# Editing a nanobody at the aromatic face of CspA

The nanobody in this study covered a stretch of β-sheet on the bacterial cold shock protein CspA. Phenylalanine rings lay exposed on this surface, bordered by charged side chains, a short helical turn and a loop carrying a lysine.

Target sequence: MAHGVIKKLVTDKGFGFLKADGGEIFFHHSAVQGVPFESLREGQSVSFTAGSGPKGPRAEDVHLLDAPE

Starting nanobody: QLQLQESGPGLVKPSETLSLTCTVSGGSISIGDYLWGWIRQPPGKGLEWIGHIFDSVYTFYNPSLENRVTISVDTSKNQFSLKLSSVTAADTAVYYCARDDPDLLDTLEFDVRGQGTLVTVSS

Backbone model:
Amino acid sequence: MAHGVIKKLVTDKGFGFLKADGGEIFFHHSAVQGVPFESLREGQSVSFTAGSGPKGPRAEDVHLLDAPE
Amino acid sequence: QLQLQESGPGLVKPSETLSLTCTVSGGSISIGDYLWGWIRQPPGKGLEWIGHIFDSVYTFYNPSLENRVTISVDTSKNQFSLKLSSVTAADTAVYYCARDDPDLLDTLEFDVRGQGTLVTVSS
Repeated sequence: MAHGVIKKLVTDKGFGFLKADGGEIFFHHSAVQGVPFESLREGQSVSFTAGSGPKGPRAEDVHLLDAPE
Repeated sequence: QLQLQESGPGLVKPSETLSLTCTVSGGSISIGDYLWGWIRQPPGKGLEWIGHIFDSVYTFYNPSLENRVTISVDTSKNQFSLKLSSVTAADTAVYYCARDDPDLLDTLEFDVRGQGTLVTVSS
């Protein structure tokens, strides 16, 4: 379980980047859990599982830590 | 139609820096939210992802290469580049530049790919 801050969102293409201890890490909208991807905002804190694929590291199981409400 | 063309020296001496440029035509690197990347295929082996750059500033590198790789963009020339330092014979490969799609990141497929250029590392 790792923590990061949403650094960049490309909402209309369905991906973004987190800032974590090792730098920026990519995430696809399908990795977002518990909230719609479209509700995310840059600067929010998240938890995630560090994963990897044929094109490098990516974040999986992204959960919003600043859950409103 | 978007086209990508690799250019650079085809022969590099061991321990030196491999440097390639990708020229983009039929589209703009600075417009849109696309990932721009480099891949390579060593002789007789499969494709290996080298890295991506997004928005001219967010770089993502293959962990096995990350200490030796720099990818950068020159928006005024509509080009992006690869520098791979401290090369050895293991870095001999056909190098491709590419535009990627976030939906293809679980594969080694790319939205648009250049024709490739062979770089040989040899004394």

Residues are numbered sequentially along each chain, without an antibody numbering scheme. Each variant was built on the working design, meaning the best one so far, and compared with it. All structures and outcomes were computed, and none was measured in an experiment.

## The binder loops over the target's sheet

The first variant combined D100S and D106T in CDR3. Binder D100 had packed against target K55 and formed a salt bridge with it, while binder D106 had paired with target R58. According to the prediction, the edits made the binder worse at holding the target, and they were dropped. The variant could not be placed on the target with confidence. Removing acidic partners from a basic surface was a plausible cause, although the cost could not be divided between the edits.

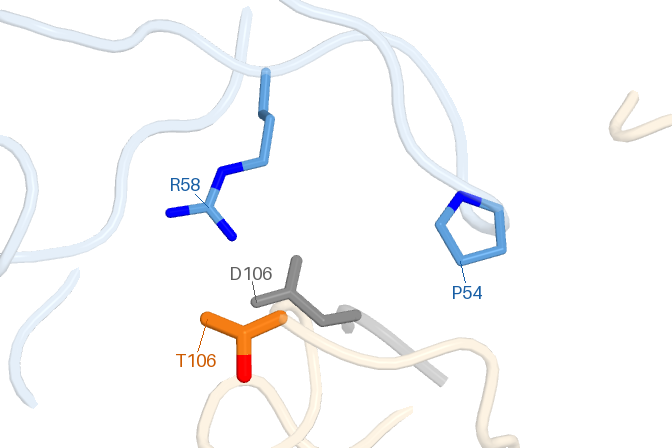
Binder edit D106T near target P54 and R58, with the old side chain in gray, the new one in orange and target residues in blue. The close-ups each come from a single predicted structure, whose polar contacts are dashed; the description keeps to bonds found in a majority of the models.

In CDR1, L35Y replaced a leucine that only grazed target F17. Predicted binding went down, so the leucine stayed. No reliable pose emerged, which left no contacts to explain the loss. One possibility was that tyrosine's hydroxyl group suited a nonpolar surface poorly.

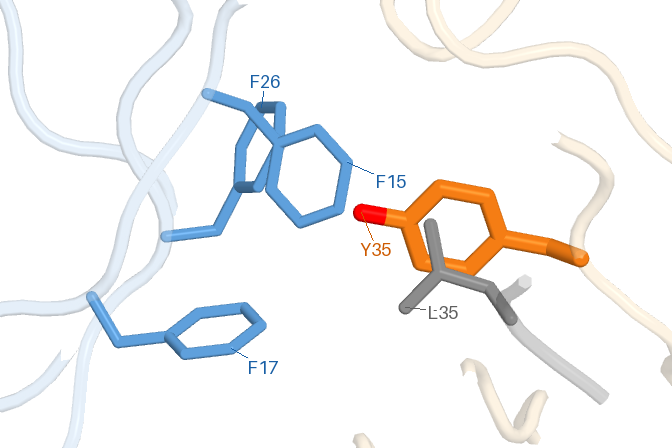
Binder edit L35Y with target F15, F17 and F26.

P102V changed a CDR3 proline that rested on target F15 and F26. The computed result for binding was a gain, and this variant became the working design. Valine kept both aromatic partners, while new contacts formed around target K13: backbone hydrogen bonds from binder G32 and D33, and a salt bridge from binder D101. Binder F60 lost contact with target E24, and binder D103 lost its hydrogen bond to target H28. Proline restricts the backbone, so valine may have let the loops settle toward K13 while still covering the rings.

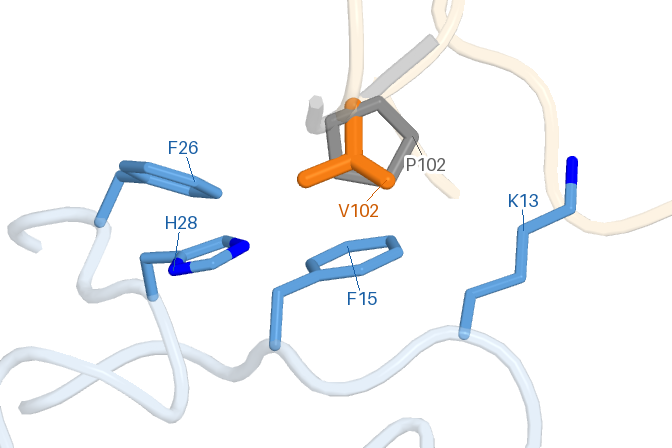
Binder edit P102V with target K13, F15, F26 and H28.

Y58I altered a CDR2 tyrosine that lay against target K7, K8, F17 and E24. The variant's affinity was estimated to be close to that of the working design, which remained unchanged. Isoleucine touched the same residues. This suggested that nonpolar bulk was enough here, with no particular need for a ring or a hydroxyl.

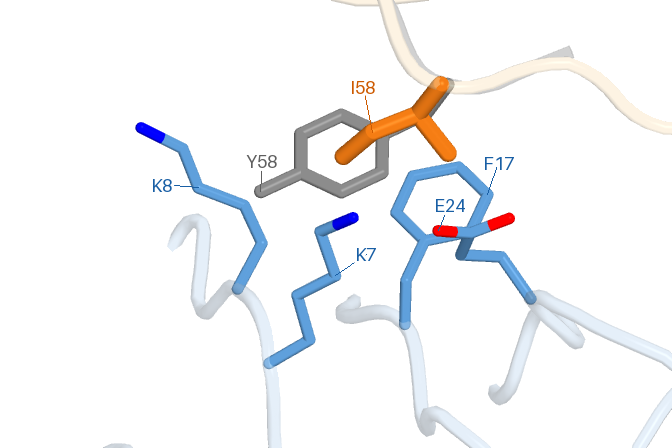
Binder edit Y58I with target K7, K8, F17 and E24.

Nearby, F60S removed a binder ring that packed against target F17. As a result, modelled affinity increased, and the edit was carried forward. Serine only brushed target K55, G56 and P57, and binder H52 stopped packing against target K55. These contacts did not explain the gain. Perhaps the large ring had crowded the interface, since a side chain can touch the target and still hinder the overall fit.

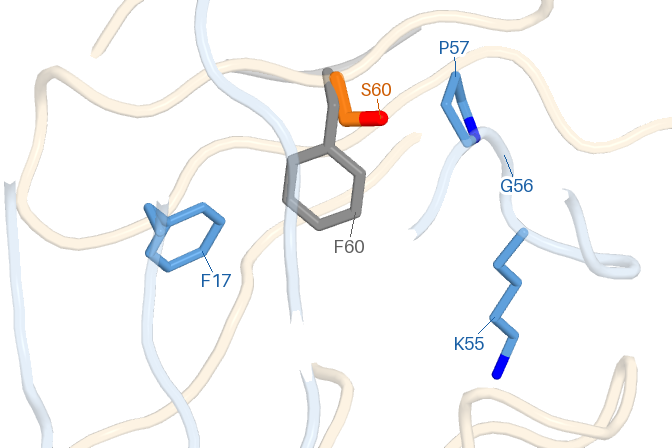
Binder edit F60S with target F17, K55, G56 and P57.

## CDR1 and its neighbors

Y34Q replaced a binder tyrosine that made only glancing contact with target K13. Predicted binding worsened sharply, and the edit was discarded. Glutamine touched K13 just as lightly, but its surroundings changed. Binder D33 lost its packing against target V10 and its backbone hydrogen bond to K13, and binder D101 lost its salt bridge to that lysine. New packing of binder L35 on target F15 and binder P63 on target P57 did not compensate. The tyrosine probably supported the loop shape that allowed other residues to reach the target.

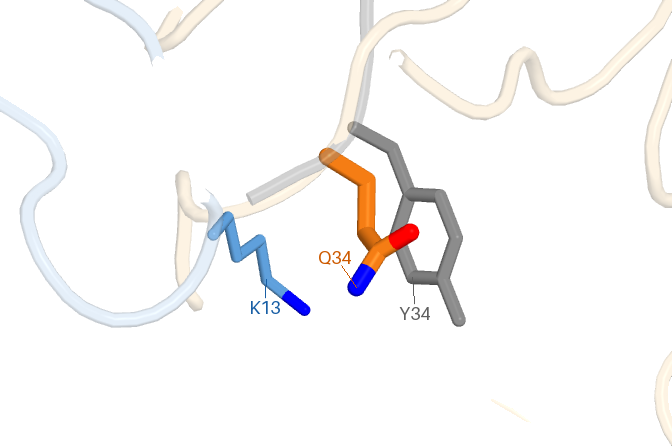
Binder edit Y34Q beside target K13.

The next variant paired L35F with Y58I. Binder L35 had no stable target contact at this stage, while binder Y58 still lay against target K7, K8, F17 and E24. The pair was predicted to make the binder better at holding the target, and both edits entered the working design.

Binder F35 now packed against target F15, F17 and F26, and binder I58 kept target F17 and E24. A phenyl ring among the target's rings was an appealing explanation, especially as Y58I alone had been neutral. That comparison predated F60S, however, so the credit stayed with the pair. The earlier loss with L35Y might have reflected either the extra hydroxyl or the different sequence around it.

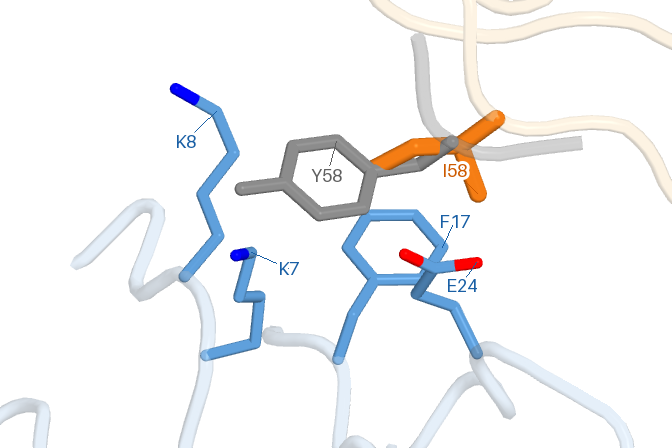
Binder edit Y58I, made alongside L35F, with target K7, K8, F17 and E24.

F35L was then combined with F110Y. Binder F35 had covered target F15, F17 and F26, and binder F110 had leaned on target K55. Computed binding fell, so both phenylalanines were retained. Leucine reached target F15 and F26 but missed F17, while the new tyrosine still touched K55. Binder D33 lost its hold on target K13, and binder D55 lost a salt bridge to target K8, although binder Y34 and W49 gained packing on target K13 and P57, respectively. Poorer coverage of the rings, the lost polar contacts or the added hydroxyl could each have contributed.

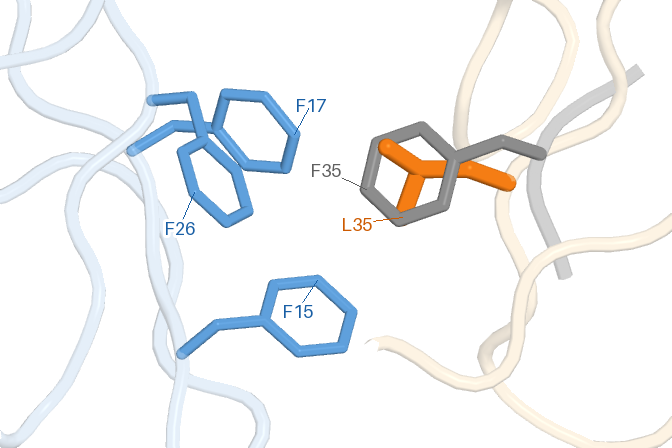
Binder edit F35L with target F15, F17 and F26.

G32A added a methyl group to a binder glycine that made a backbone hydrogen bond to target K13. The prediction for binding was a loss relative to the working design, and glycine was kept. Alanine had no lasting target contact, and neighboring D33 lost both its packing on target V10 and its backbone bond to K13. Glycine can adopt backbone angles that are costly for other residues, and this turn may have depended on that freedom.

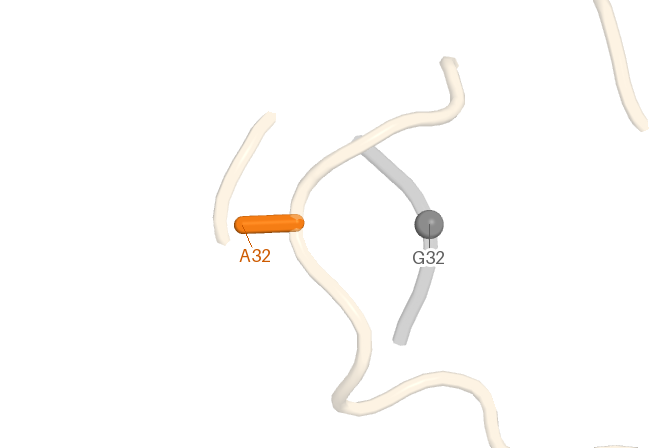
Binder edit G32A, with the old binder laid onto the new pose and no target residue close enough to be drawn.

Y61H and D101E came together. Binder Y61 had skimmed target P57, and binder D101 had formed the salt bridge to target K13. Affinity was estimated to be lower than that of the working design, and neither edit was adopted. Histidine skimmed P57 as before, but glutamate made no persistent target contact, and the backbone bond from binder D33 to K13 disappeared. Glutamate has aspartate's charge on a longer side chain, so mismatched geometry was a likely cause, though an effect of Y61H could not be excluded.

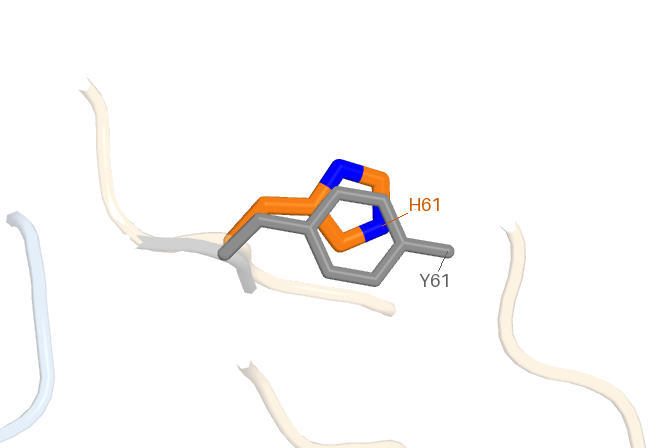
Binder edit Y61H, with no target residue close enough to be drawn.

## CDR3 along the target's K55 loop

D106K reversed the charge of a binder residue that by now only grazed target P54 and R58. Predicted affinity held, and the working design stayed as it was. Lysine made the same faint contacts. The starting design's salt bridge to R58 was already absent, which probably explained why a positive charge was tolerated near an arginine.

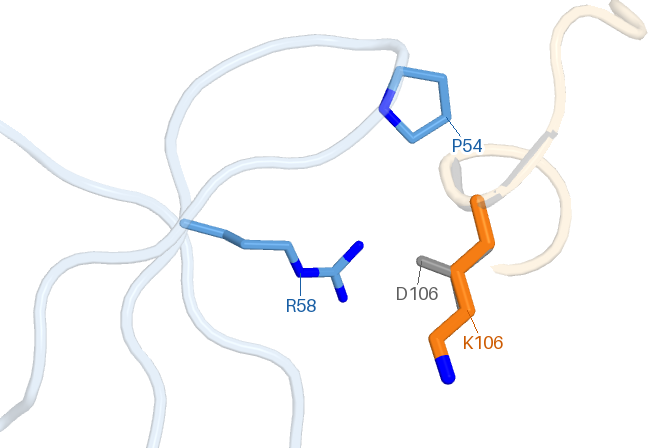
Binder edit D106K with target P54 and R58.

L108Y and E109Y placed tyrosines side by side. Binder L108 had packed against target P54, and binder E109 had made a backbone hydrogen bond to target K55. Modelled binding remained about level, and the pair was not taken up. Each tyrosine preserved its predecessor's contact. This was chemically reasonable, as a ring can lie against proline much as leucine can, and a main-chain bond need not depend on the side chain.

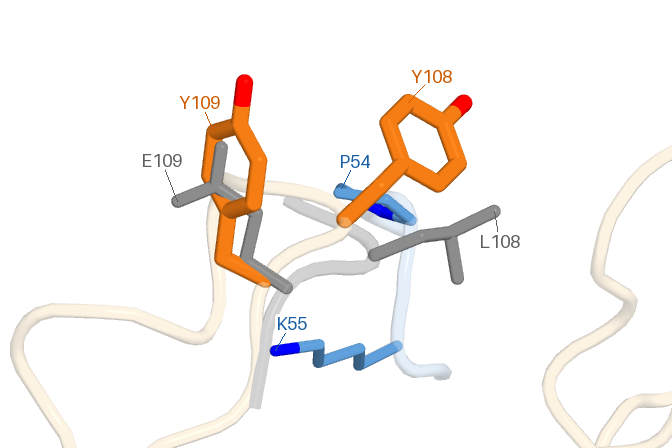
Binder edits L108Y and E109Y with target P54 and K55.

L104I exchanged leucine for its isomer at another binder position with a backbone hydrogen bond to target K55. In the prediction, this made the binder far worse at holding the target, and it was rejected. The hydrogen bond survived, so the contacts did not account for the large loss. Isoleucine branches at the β-carbon, next to the backbone, and may have strained the loop there.

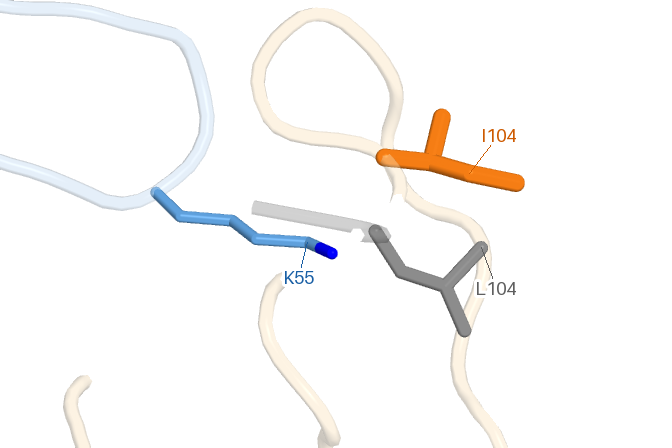
Binder edit L104I beside target K55.

E109D shortened the binder glutamate whose backbone bonded to target K55. Computed binding stayed put, and the working design kept E109. Aspartate made the same bond. Together with the tyrosine tried earlier, this suggested that position 109 contributed mainly through its main chain.

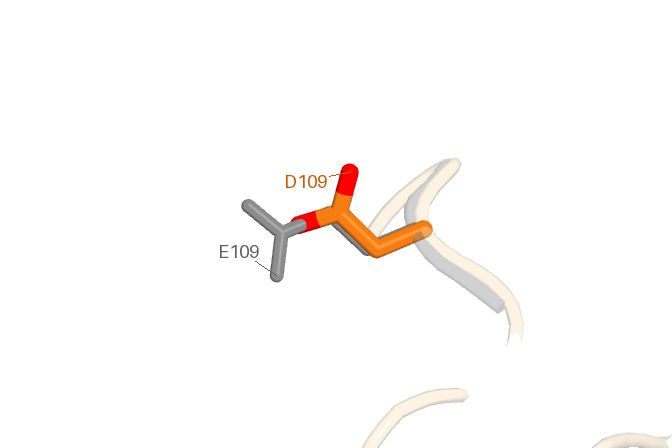
Binder edit E109D, with no target residue near enough to be shown.

L105Q and L108I changed binder leucines that rested on target F26 and P54, respectively. The modelled result was weaker binding than the working design's, so both leucines remained. Glutamine still packed against F26, while isoleucine only brushed target P54 and K55. A polar amide may have been a poorer partner for the ring, or the looser fit at the proline may have mattered. The variant did not separate these effects.

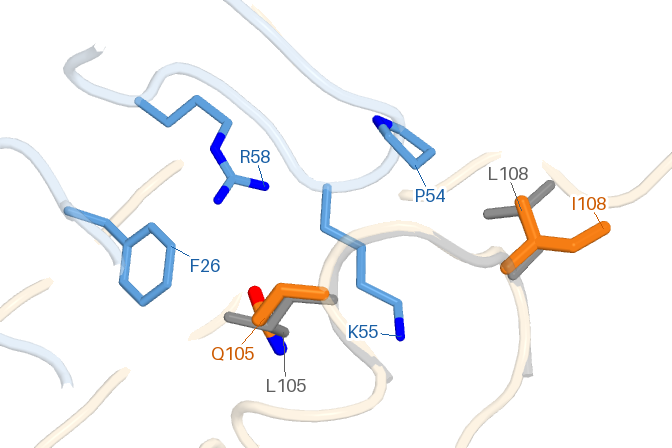
Binder edits L105Q and L108I with target F26, P54, K55 and R58.

L105P, made alone, replaced the same binder leucine over target F26. Estimated affinity was far below that of the working design, and the edit was set aside. Proline packed against target H28 instead. Binder L104 lost its backbone bond to target K55, and binder D55 lost its salt bridge to target K8. Proline lacks a backbone NH and constrains the residue before it, so it probably reshaped this stretch of CDR3 as well as giving up F26.

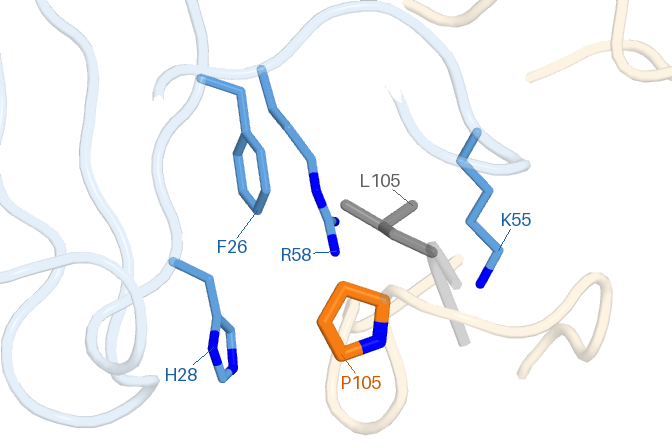
Binder edit L105P with target F26, H28, K55 and R58.

## Around the target's helical turn and adjoining rings

D33K reversed a charge in CDR1. Binder D33 had packed against target V10 and K13 and made a backbone hydrogen bond to K13, while sitting near the like charge of target D12. Predicted affinity decreased with the edit, and aspartate was retained. Lysine made only light contact with target K13 and F15, and binder G32 also lost its backbone bond to K13. Any relief of repulsion from D12 was apparently outweighed, perhaps because the new positive charge lay near the target's own lysine.

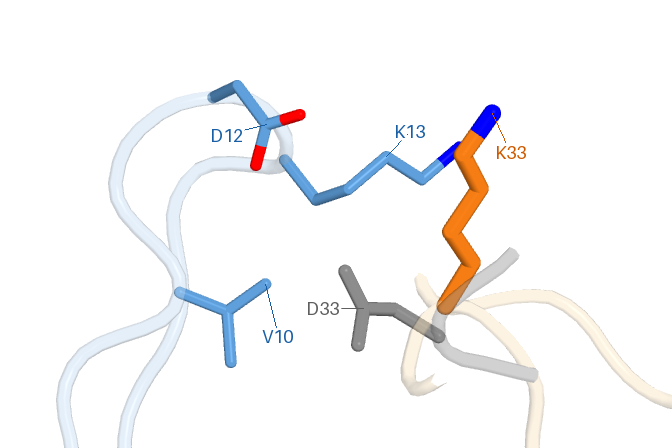
Binder edit D33K with target V10, D12 and K13.

Another variant joined F35L to L104H. Binder F35 had touched target F15, F17 and F26, and binder L104 had bonded through its backbone to target K55. Computed binding held, leaving the working design unchanged.

Histidine kept the backbone bond, while leucine packed only against target F15. As in the other F35L variant, binder D33 let go of target K13 and binder D55 of target K8, while binder Y34 and W49 picked up target K13 and P57. Binder L105 also gained contact with target H28. Either histidine offset a cost of F35L, or that cost was small. Histidine, like leucine, is unbranched at the β-carbon, which fitted the explanation proposed for L104I.

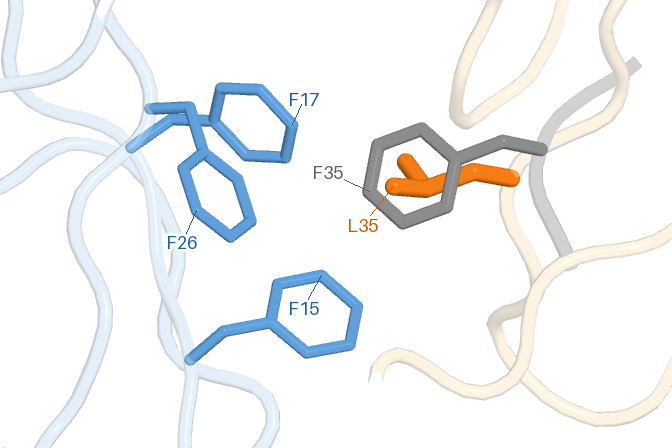
Binder edit F35L, made alongside L104H, with target F15, F17 and F26.

G32D put an acidic side chain on the binder glycine that bonded through its backbone to target K13. The binder was predicted to hold the target less well, and the edit was not kept. Aspartate formed no steady contact, despite a charge complementary to the lysine's. As with alanine, the likely explanation was that this position needed glycine's small size or flexibility.

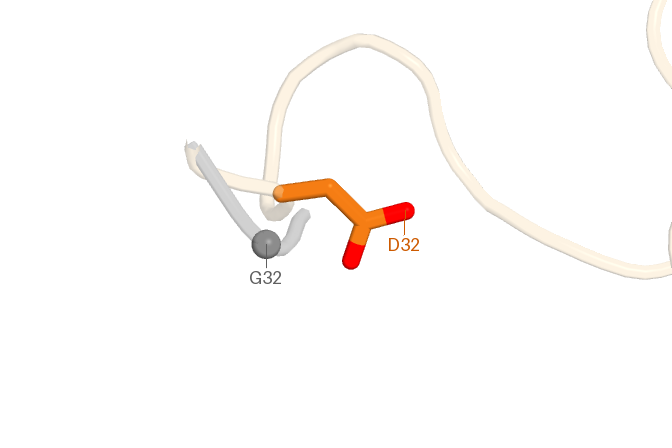
Binder edit G32D, with no target residue close enough to be drawn.

## The whole interface

The best design overall carried L35F, Y58I, F60S and P102V. It was predicted to bind far better than the starting nanobody, and its interface was modelled with confidence.

Final nanobody: QLQLQESGPGLVKPSETLSLTCTVSGGSISIGDYFWGWIRQPPGKGLEWIGHIFDSVITSYNPSLENRVTISVDTSKNQFSLKLSSVTAADTAVYYCARDDVDLLDTLEFDVRGQGTLVTVSS

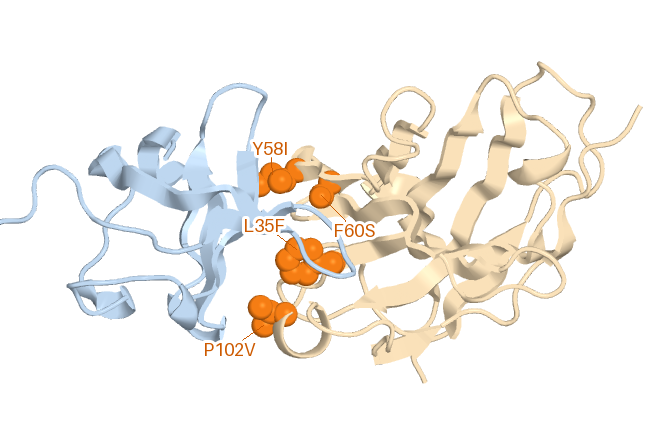
The whole final complex, with the target in pale blue, the binder in pale orange and the side chains that differ from the start as orange spheres.

Over target F15, F17 and F26, the predictions favored a nonpolar cover, supplied by binder F35, F54, I58, V102 and L105. Valine outperformed proline at binder position 102, and a small serine outperformed phenylalanine at 60. Position 58 accepted tyrosine or isoleucine. Support for phenylalanine at 35 came only from paired edits, and binder F54 was never varied.

Around target K13, the predictions favored glycine at binder position 32, aspartate at 33 and tyrosine at 34, and probably the short acidic side chain of binder D101. Binder D55 supplied a similar partner for target K8. Target K55 was held by a salt bridge from binder D100, packing from binder W49 and F110, and backbone bonds from binder positions 104, 107 and 109. Nearby, binder positions 106 and 109 tolerated changes of charge, and 108 accepted tyrosine in a paired edit.

The predictions argued against adding a side chain at binder position 32, placing lysine at 33 or tyrosine at 35, and removing the acids at 100 and 106 together. They weighed most heavily against glutamine at 34, isoleucine at 104 and proline at 105. Overall, they favored a binder that covered the target's rings with nonpolar side chains and preserved the loop shapes that brought acids and backbone groups to its lysines.